Substitutions in a nanobody directed at a RiboL-PSP-HEPN domain

The surface covered by the nanobody consisted of an arginine- and asparagine-bearing loop and parts of the neighboring helices. It belonged to a RiboL-PSP-HEPN domain-containing protein from Alphaproteobacteria. Binding was never measured, and every structure and outcome described here was computed.

Target sequence: MIRTLLEKAIQDTVMSFQRLNEQLYERQSGKTARRNAFQNLDVGSDLWKAEIGHAYVDLIGQAKLDQLKIYFQQRHLLAHQQGIVDQDYIDRSGDKTYAAGQRLLIRDSVVREFADVIEELSHELTKKIGP

Starting nanobody sequence: QVQLVESGGGLVQAGDSLRLSCAASGLDFINSDMGWFRQAPGREREFVASIDWIGEPLYGTDSVKGRFAISRDNAKNTMYLQMNSLKPEDTAVYYCAANGNVDNEEDVDYWGQGTQVTVSS

In silico complex, binder last:
Amino acid sequence: MIRTLLEKAIQDTVMSFQRLNEQLYERQSGKTARRNAFQNLDVGSDLWKAEIGHAYVDLIGQAKLDQLKIYFQQRHLLAHQQGIVDQDYIDRSGDKTYAAGQRLLIRDSVVREFADVIEELSHELTKKIGP
Amino acid sequence: QVQLVESGGGLVQAGDSLRLSCAASGLDFINSDMGWFRQAPGREREFVASIDWIGEPLYGTDSVKGRFAISRDNAKNTMYLQMNSLKPEDTAVYYCAANGNVDNEEDVDYWGQGTQVTVSS
């Protein structure tokens, strides 16, 4: 039960971030972004760089962006792979604490850290776009 | 340099199956959206199917959706189109498309050279 709540919190955090970015992007650009672009930090960062001249790394720095990339890969597993680690996760995240076939364990600290960094990124992005 | 190379086309009979491949290089494939378009002689190029970076497909018409299946293999930087129950009206040059908004011809960033599919009755 607690595990399920933590996994849901990670997924909800990404979904909320996605919806915010989609709304801001449509308002700023007058265009709809390609499907699920803002579930992918690299794609989303490129869209904002092109649109406002600032990538996500310009807003929160490389260390926090690297941290977010791991969390987004974990959310991808939860959303699309039943939380089961595959080799693509290991290769993309560099997370050697898992082997393929193991189930992802979301720790309480990860949920809090993820929420904090996402709030910072969302705030900085909103400031750059303005009223 | 982005390159998209289609293969797997050919001449087949109505009711047959074909599998098209699009091998991609020079782009960040795992973050790319990929698609298939086709153009019959004397007609406008039309959307067939796309698959986003997540692996979720979109099909252009209900008849395509029931007969065609798009897929991708990120390890091989390759997208596929499985075409079943082929009909003469499926005869066209099939083009691989990448990035931009691959659901709309005007928004595609990169195109392949095409592979011919001919379905005889």

Residues were numbered sequentially along each chain, not by an antibody scheme. Each step altered the current lead, initially the starting nanobody, and was compared with it.

The first step combined N31G and N99G. In CDR1, Asn31 had hydrogen-bonded to the target's Asn40 and, through its backbone, to Arg34, while resting against Val43; Asn99 in CDR3 had only grazed Arg34. The variant scored far below the lead and was dropped. No reliable binding mode emerged. Losing the Asn31 side chain was a plausible cause, although the added glycines may also have loosened the loops.

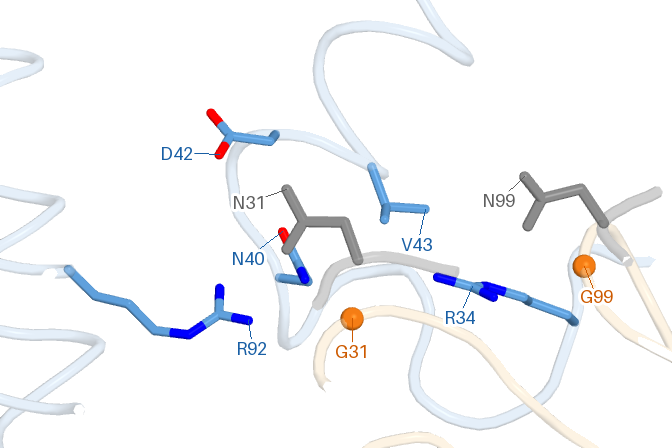
N31G and N99G near the target's Arg34, Asn40 and Val43, with old side chains in gray, new ones in orange and target residues in blue. Dashes in these pictures mark polar contacts in a single prediction; the text counts only contacts that most of the models share.

D52Y and W53D came next, both in CDR2. Asp52 had formed a salt bridge with the target's Arg35, while Trp53 had hydrogen-bonded to the backbone of Asn36 and lain against Asn36, Gln39 and Asn40. Predicted affinity decreased sharply, and the complex could not be modelled with confidence. Removing either the charge partner of Arg35 or the broad indole ring could have been responsible.

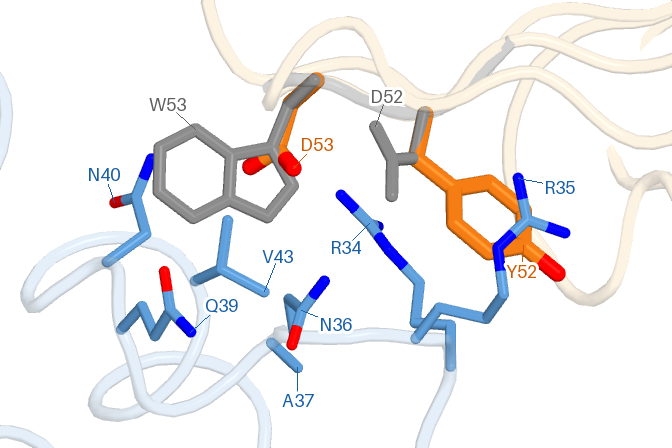
D52Y and W53D, laid onto the earlier design's pose, near the target's Arg35, Asn36, Gln39 and Asn40.

The third step paired I51T with I54L. Ile51 had scarcely reached the target's Arg35, whereas Ile54 had nestled against Asn36, His76 and His80. The pair was computed to be strongly unfavorable, with no dependable pose. Leucine branches farther from the backbone than isoleucine and may have fitted poorly, or the polar threonine may have disturbed the loop's support.

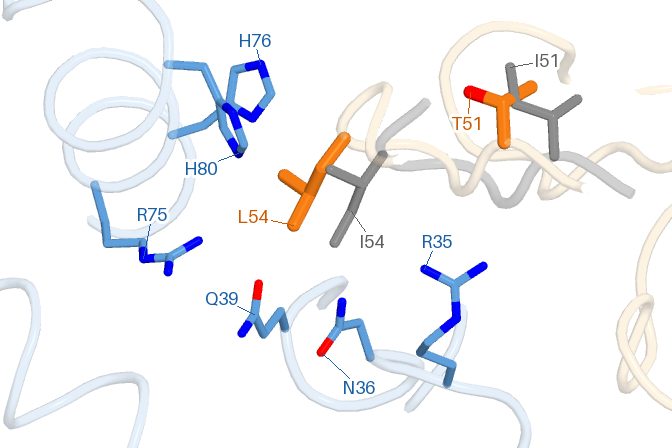
I51T and I54L near the target's Arg35, Asn36, His76 and His80.

I30R and S32A followed in CDR1, where Ile30 had leaned on the target's Arg92 and Ser32 had brushed Arg34. This variant was superior by the score and became the current lead. Arg30 lay against Arg92 despite their like charges and hydrogen-bonded to it through its own backbone. The nanobody's Asn31 also gained a hydrogen bond to Arg92, while Ala32 remained marginal. The added bonds may have outweighed the repulsion, but neither substitution was tested alone.

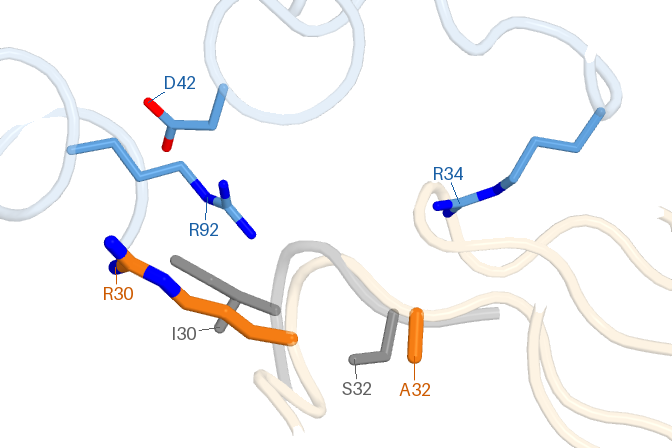
I30R and S32A near the target's Arg34 and Arg92.

D28T and D107E replaced two aspartates that had no steady contact with the target. The predicted effect was neutral, and the lead was kept. Neither new residue engaged the target, as might be expected away from the interface, though the nanobody's Ile54 lost its packing against His76.

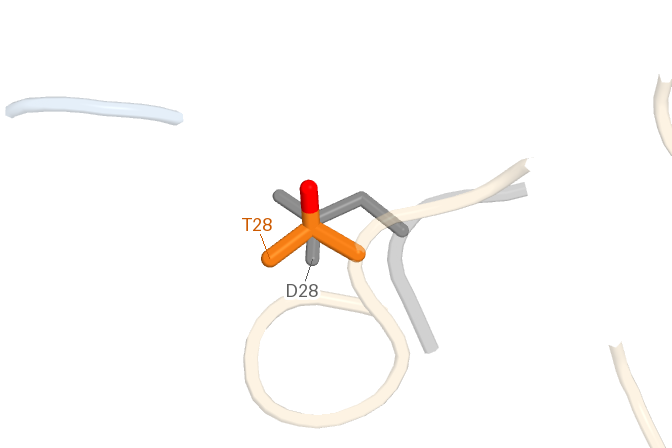
D28T, with no target residue close enough to be drawn.

In CDR3, G100D and N101I changed residues that had only skirted the target's Arg34. The result scored far below the lead and yielded no trustworthy pose. Such slight contacts did not explain the loss, which may have reflected a change in loop shape.

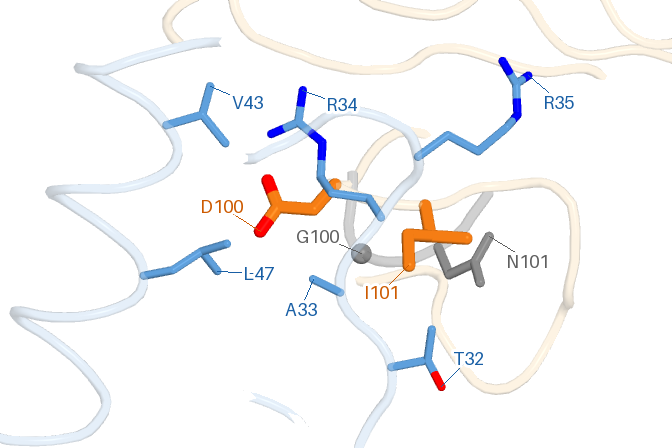
G100D and N101I, laid onto the earlier design's pose, near the target's Thr32, Arg34 and Arg35.

The seventh step made W53F and E56D. Trp53 had bonded to the target's Asn36 backbone and covered Gln39 and Asn40, while Glu56 in this lead lay at the fringe of Arg35, Asn36 and His80. The predicted effect was strongly negative, and the nanobody could not be placed reliably. Phenylalanine is smaller than tryptophan and lacks its hydrogen-bonding ring nitrogen, so aromatic character may not have sufficed. The shortening at position 56 could also have contributed.

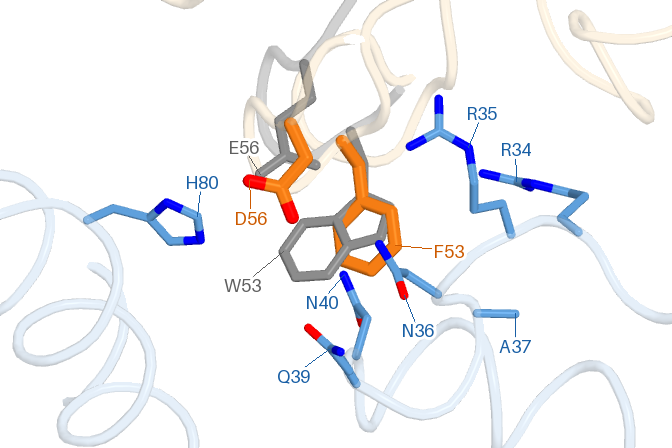
W53F and E56D near the target's Asn36, Gln39, Asn40 and His80.

L58I was then combined with G100V. Leu58 had made glancing contact with the target's Arg35, and Gly100 with Arg34. Predicted affinity increased, and both substitutions entered the lead. The new side chains stayed peripheral, but the nanobody's Asn99 and Asn101 settled against Arg34, and Asn101 bonded to the Arg35 backbone. Meanwhile, its Ser50 and Asp103 lost their bonds to Arg35. The benefit therefore seemed indirect, perhaps arising from a repositioned CDR3.

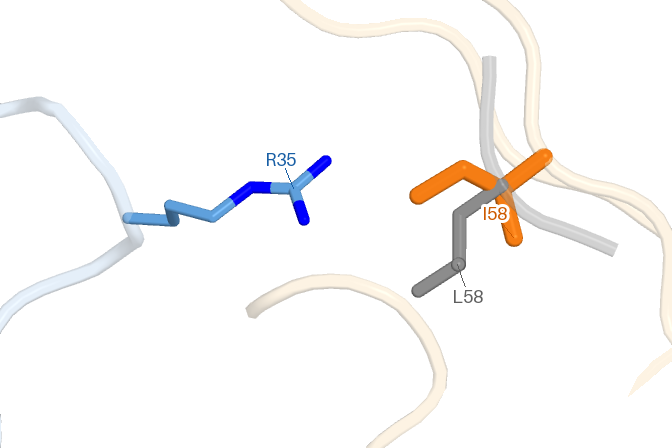
L58I beside the target's Arg35.

The ninth step introduced D33Q with D107E. Asp33 had packed against the target's Arg34 and formed a salt bridge with it; Asp107 had no lasting contact. The variant was inferior by the score and was set aside. Gln33 only grazed Arg34 and Arg35, and the nanobody lost the bonds from Asn31 to Arg34 and from Asn101 to the Arg35 backbone. Its new salt bridges, Glu107 to Lys31 and Asp103 to Arg35, apparently did not compensate.

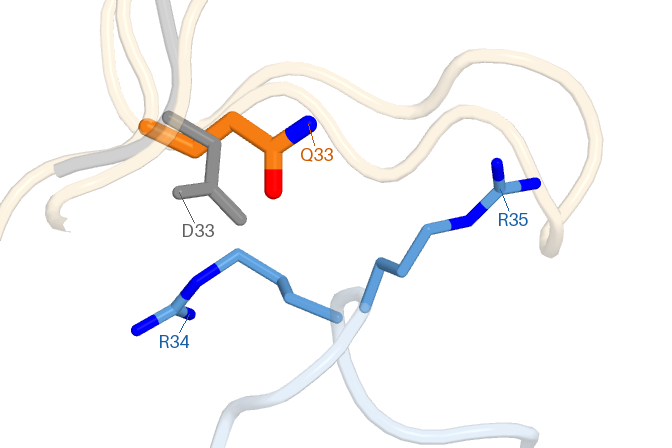
D33Q near the target's Arg34 and Arg35.

R30Y and N99V altered a residue at each of two target arginines. Arg30 had lain along Arg92 with a backbone hydrogen bond, and Asn99 had both packed against and bonded to Arg34. Predicted affinity decreased steeply, leaving no credible pose. Valine cannot reproduce an amide's hydrogen bonds, and a rigid tyrosine ring may have sat poorly beside Arg92, but these effects were not separated.

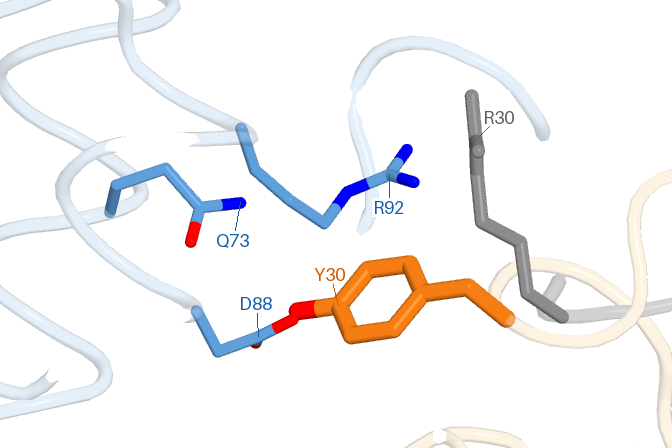
R30Y near the target's Gln73, Asp88 and Arg92.

D33Q was next paired with the reversion I58L, changing the salt-bridge partner of the target's Arg34 and a residue at the edge of Arg35. The combination was computed to be unfavorable. Leu58 remained peripheral and Gln33 made only faint contact. The nanobody's Asn31 and Asn101 lost the same bonds as in the ninth step, suggesting that position 33 influenced how both loops sat.

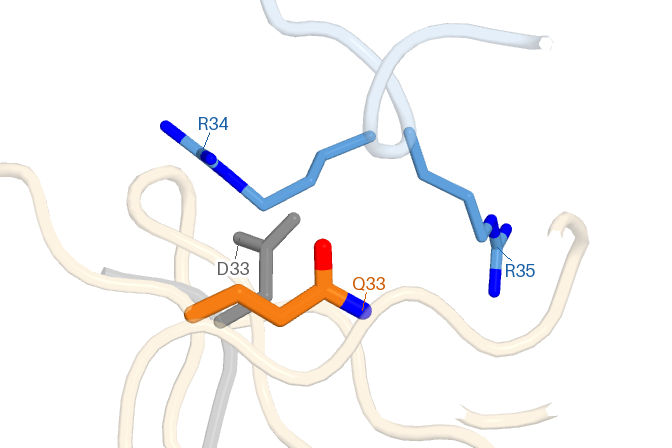
D33Q beside the target's Arg34 and Arg35.

D33E and N99D replaced Asp33 and Asn99, which had both packed against and bonded to the target's Arg34. This design scored far below the lead. The longer Glu33 formed its salt bridge with Arg35 instead, Asp99 made no steady contact, and the nanobody's Asn31 also let go of Arg34. Extra negative charge near the arginines was evidently not enough, probably because Arg34 was left poorly held.

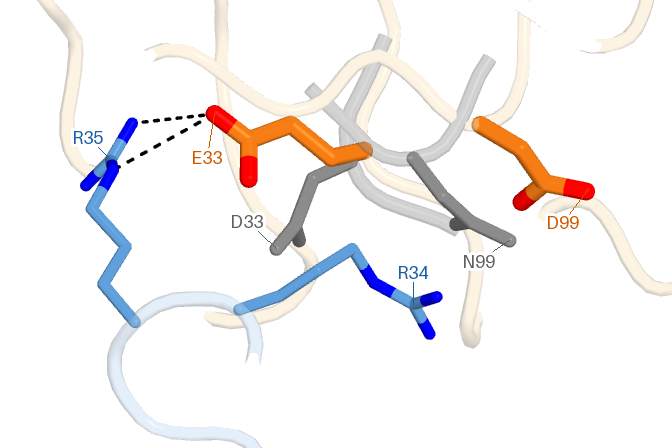
D33E and N99D near the target's Arg34 and Arg35.

The thirteenth step joined D28T, at a position clear of the target, to D33Q, at the salt bridge with Arg34. The predicted effect was negative. Thr28 touched nothing steadily and Gln33 again made little contact. The nanobody's Asn31 lost bonds to Arg34 and Asp42, and its Asn101 lost the bond to the Arg35 backbone. Since D28T had been part of a neutral pair, Gln33 was the likelier cause in this background.

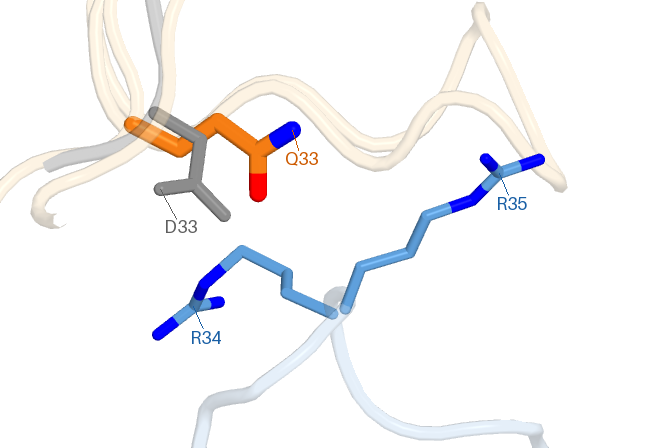
D33Q with the target's Arg34 and Arg35.

D33Q was then tried with the reversion V100G. Asp33 still held its salt bridge to the target's Arg34, which Val100 only brushed. The variant scored far above the lead and replaced it. Gln33 now packed against Arg34, while Gly100 stayed marginal. In CDR2, Ser50 regained its hydrogen bond to Arg35, and Asp52 packed against Arg35 and bonded to Asn36, although the nanobody's Asn31 lost its bonds to Arg34 and Asp42. Every variant combining Gln33 with Val100 had fared worse, so removing the valine may have given glutamine the room or loop flexibility to settle. V100G was not tested alone.

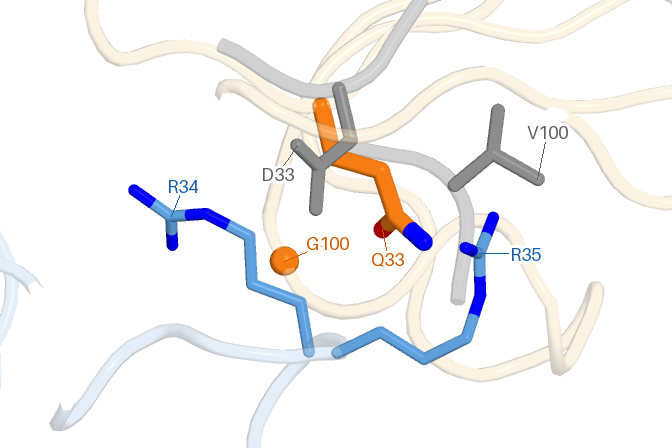
D33Q and V100G near the target's Arg34 and Arg35.

N31Y and D103W followed. Asn31 had hydrogen-bonded to the target's Asn40 and Arg92 and rested on Val43, while Asp103 had formed a salt bridge with Arg35. The variant was far inferior by the score, without a convincing pose. Bulky rings probably suited these compact polar sites poorly, though either substitution alone might have caused the loss.

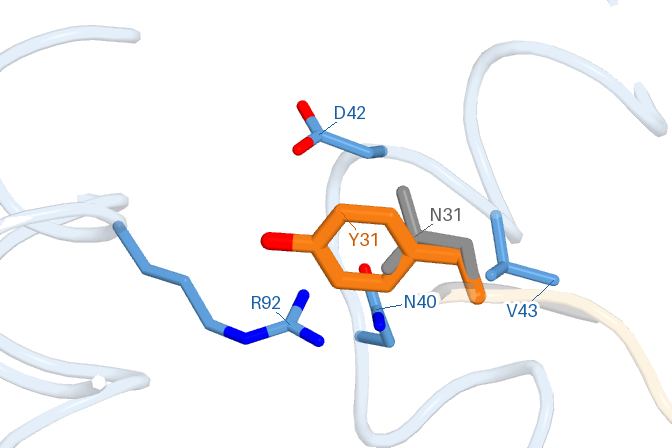
N31Y, in a variant laid onto the earlier design's pose, near the target's Asn40, Val43 and Arg92.

The best design overall was that of the fourteenth step, which carried I30R, S32A, D33Q and L58I. It scored far above the starting nanobody, and its interface was predicted with confidence.

Final nanobody sequence: QVQLVESGGGLVQAGDSLRLSCAASGLDFRNAQMGWFRQAPGREREFVASIDWIGEPIYGTDSVKGRFAISRDNAKNTMYLQMNSLKPEDTAVYYCAANGNVDNEEDVDYWGQGTQVTVSS

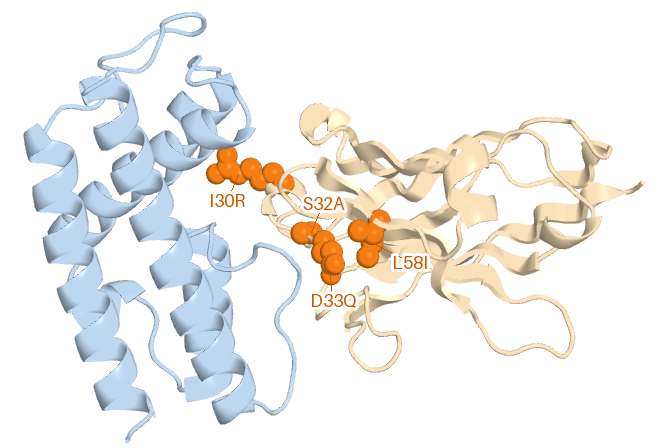
The final complex, with the target in pale blue, the nanobody in pale orange and side chains that differ from the start as orange spheres.

The predictions favored a binder that surrounded the target's Arg35 with acidic and polar groups: salt bridges from Asp52 and Asp103, and hydrogen bonds from Ser50 and the Glu56 backbone, with Ile58 packed alongside. The adjacent surface was best served by Trp53, which bonded to the target's Asn36 backbone and spread over Gln39, Asn40, His76 and Arg92, and by the branched Ile54 against Asn36, His76 and His80. A small amide at nanobody position 31 bridged the target's Asn40 and Arg92, with the long, flexible Arg30 beside it. The target's Arg34 did not require a salt bridge, since packing by Gln33 and Asn101 served well when position 100 was glycine.

The predictions disfavored Gln33 together with Val100, and the acidic pair Glu33 and Asp99. They also went against variants that replaced the nanobody's Asn31, Asp52, Trp53, Ile54, Asn99, Asn101 or Asp103, even conservatively. Because substitutions were always paired, these were cautions about combinations rather than proof that each residue was indispensable.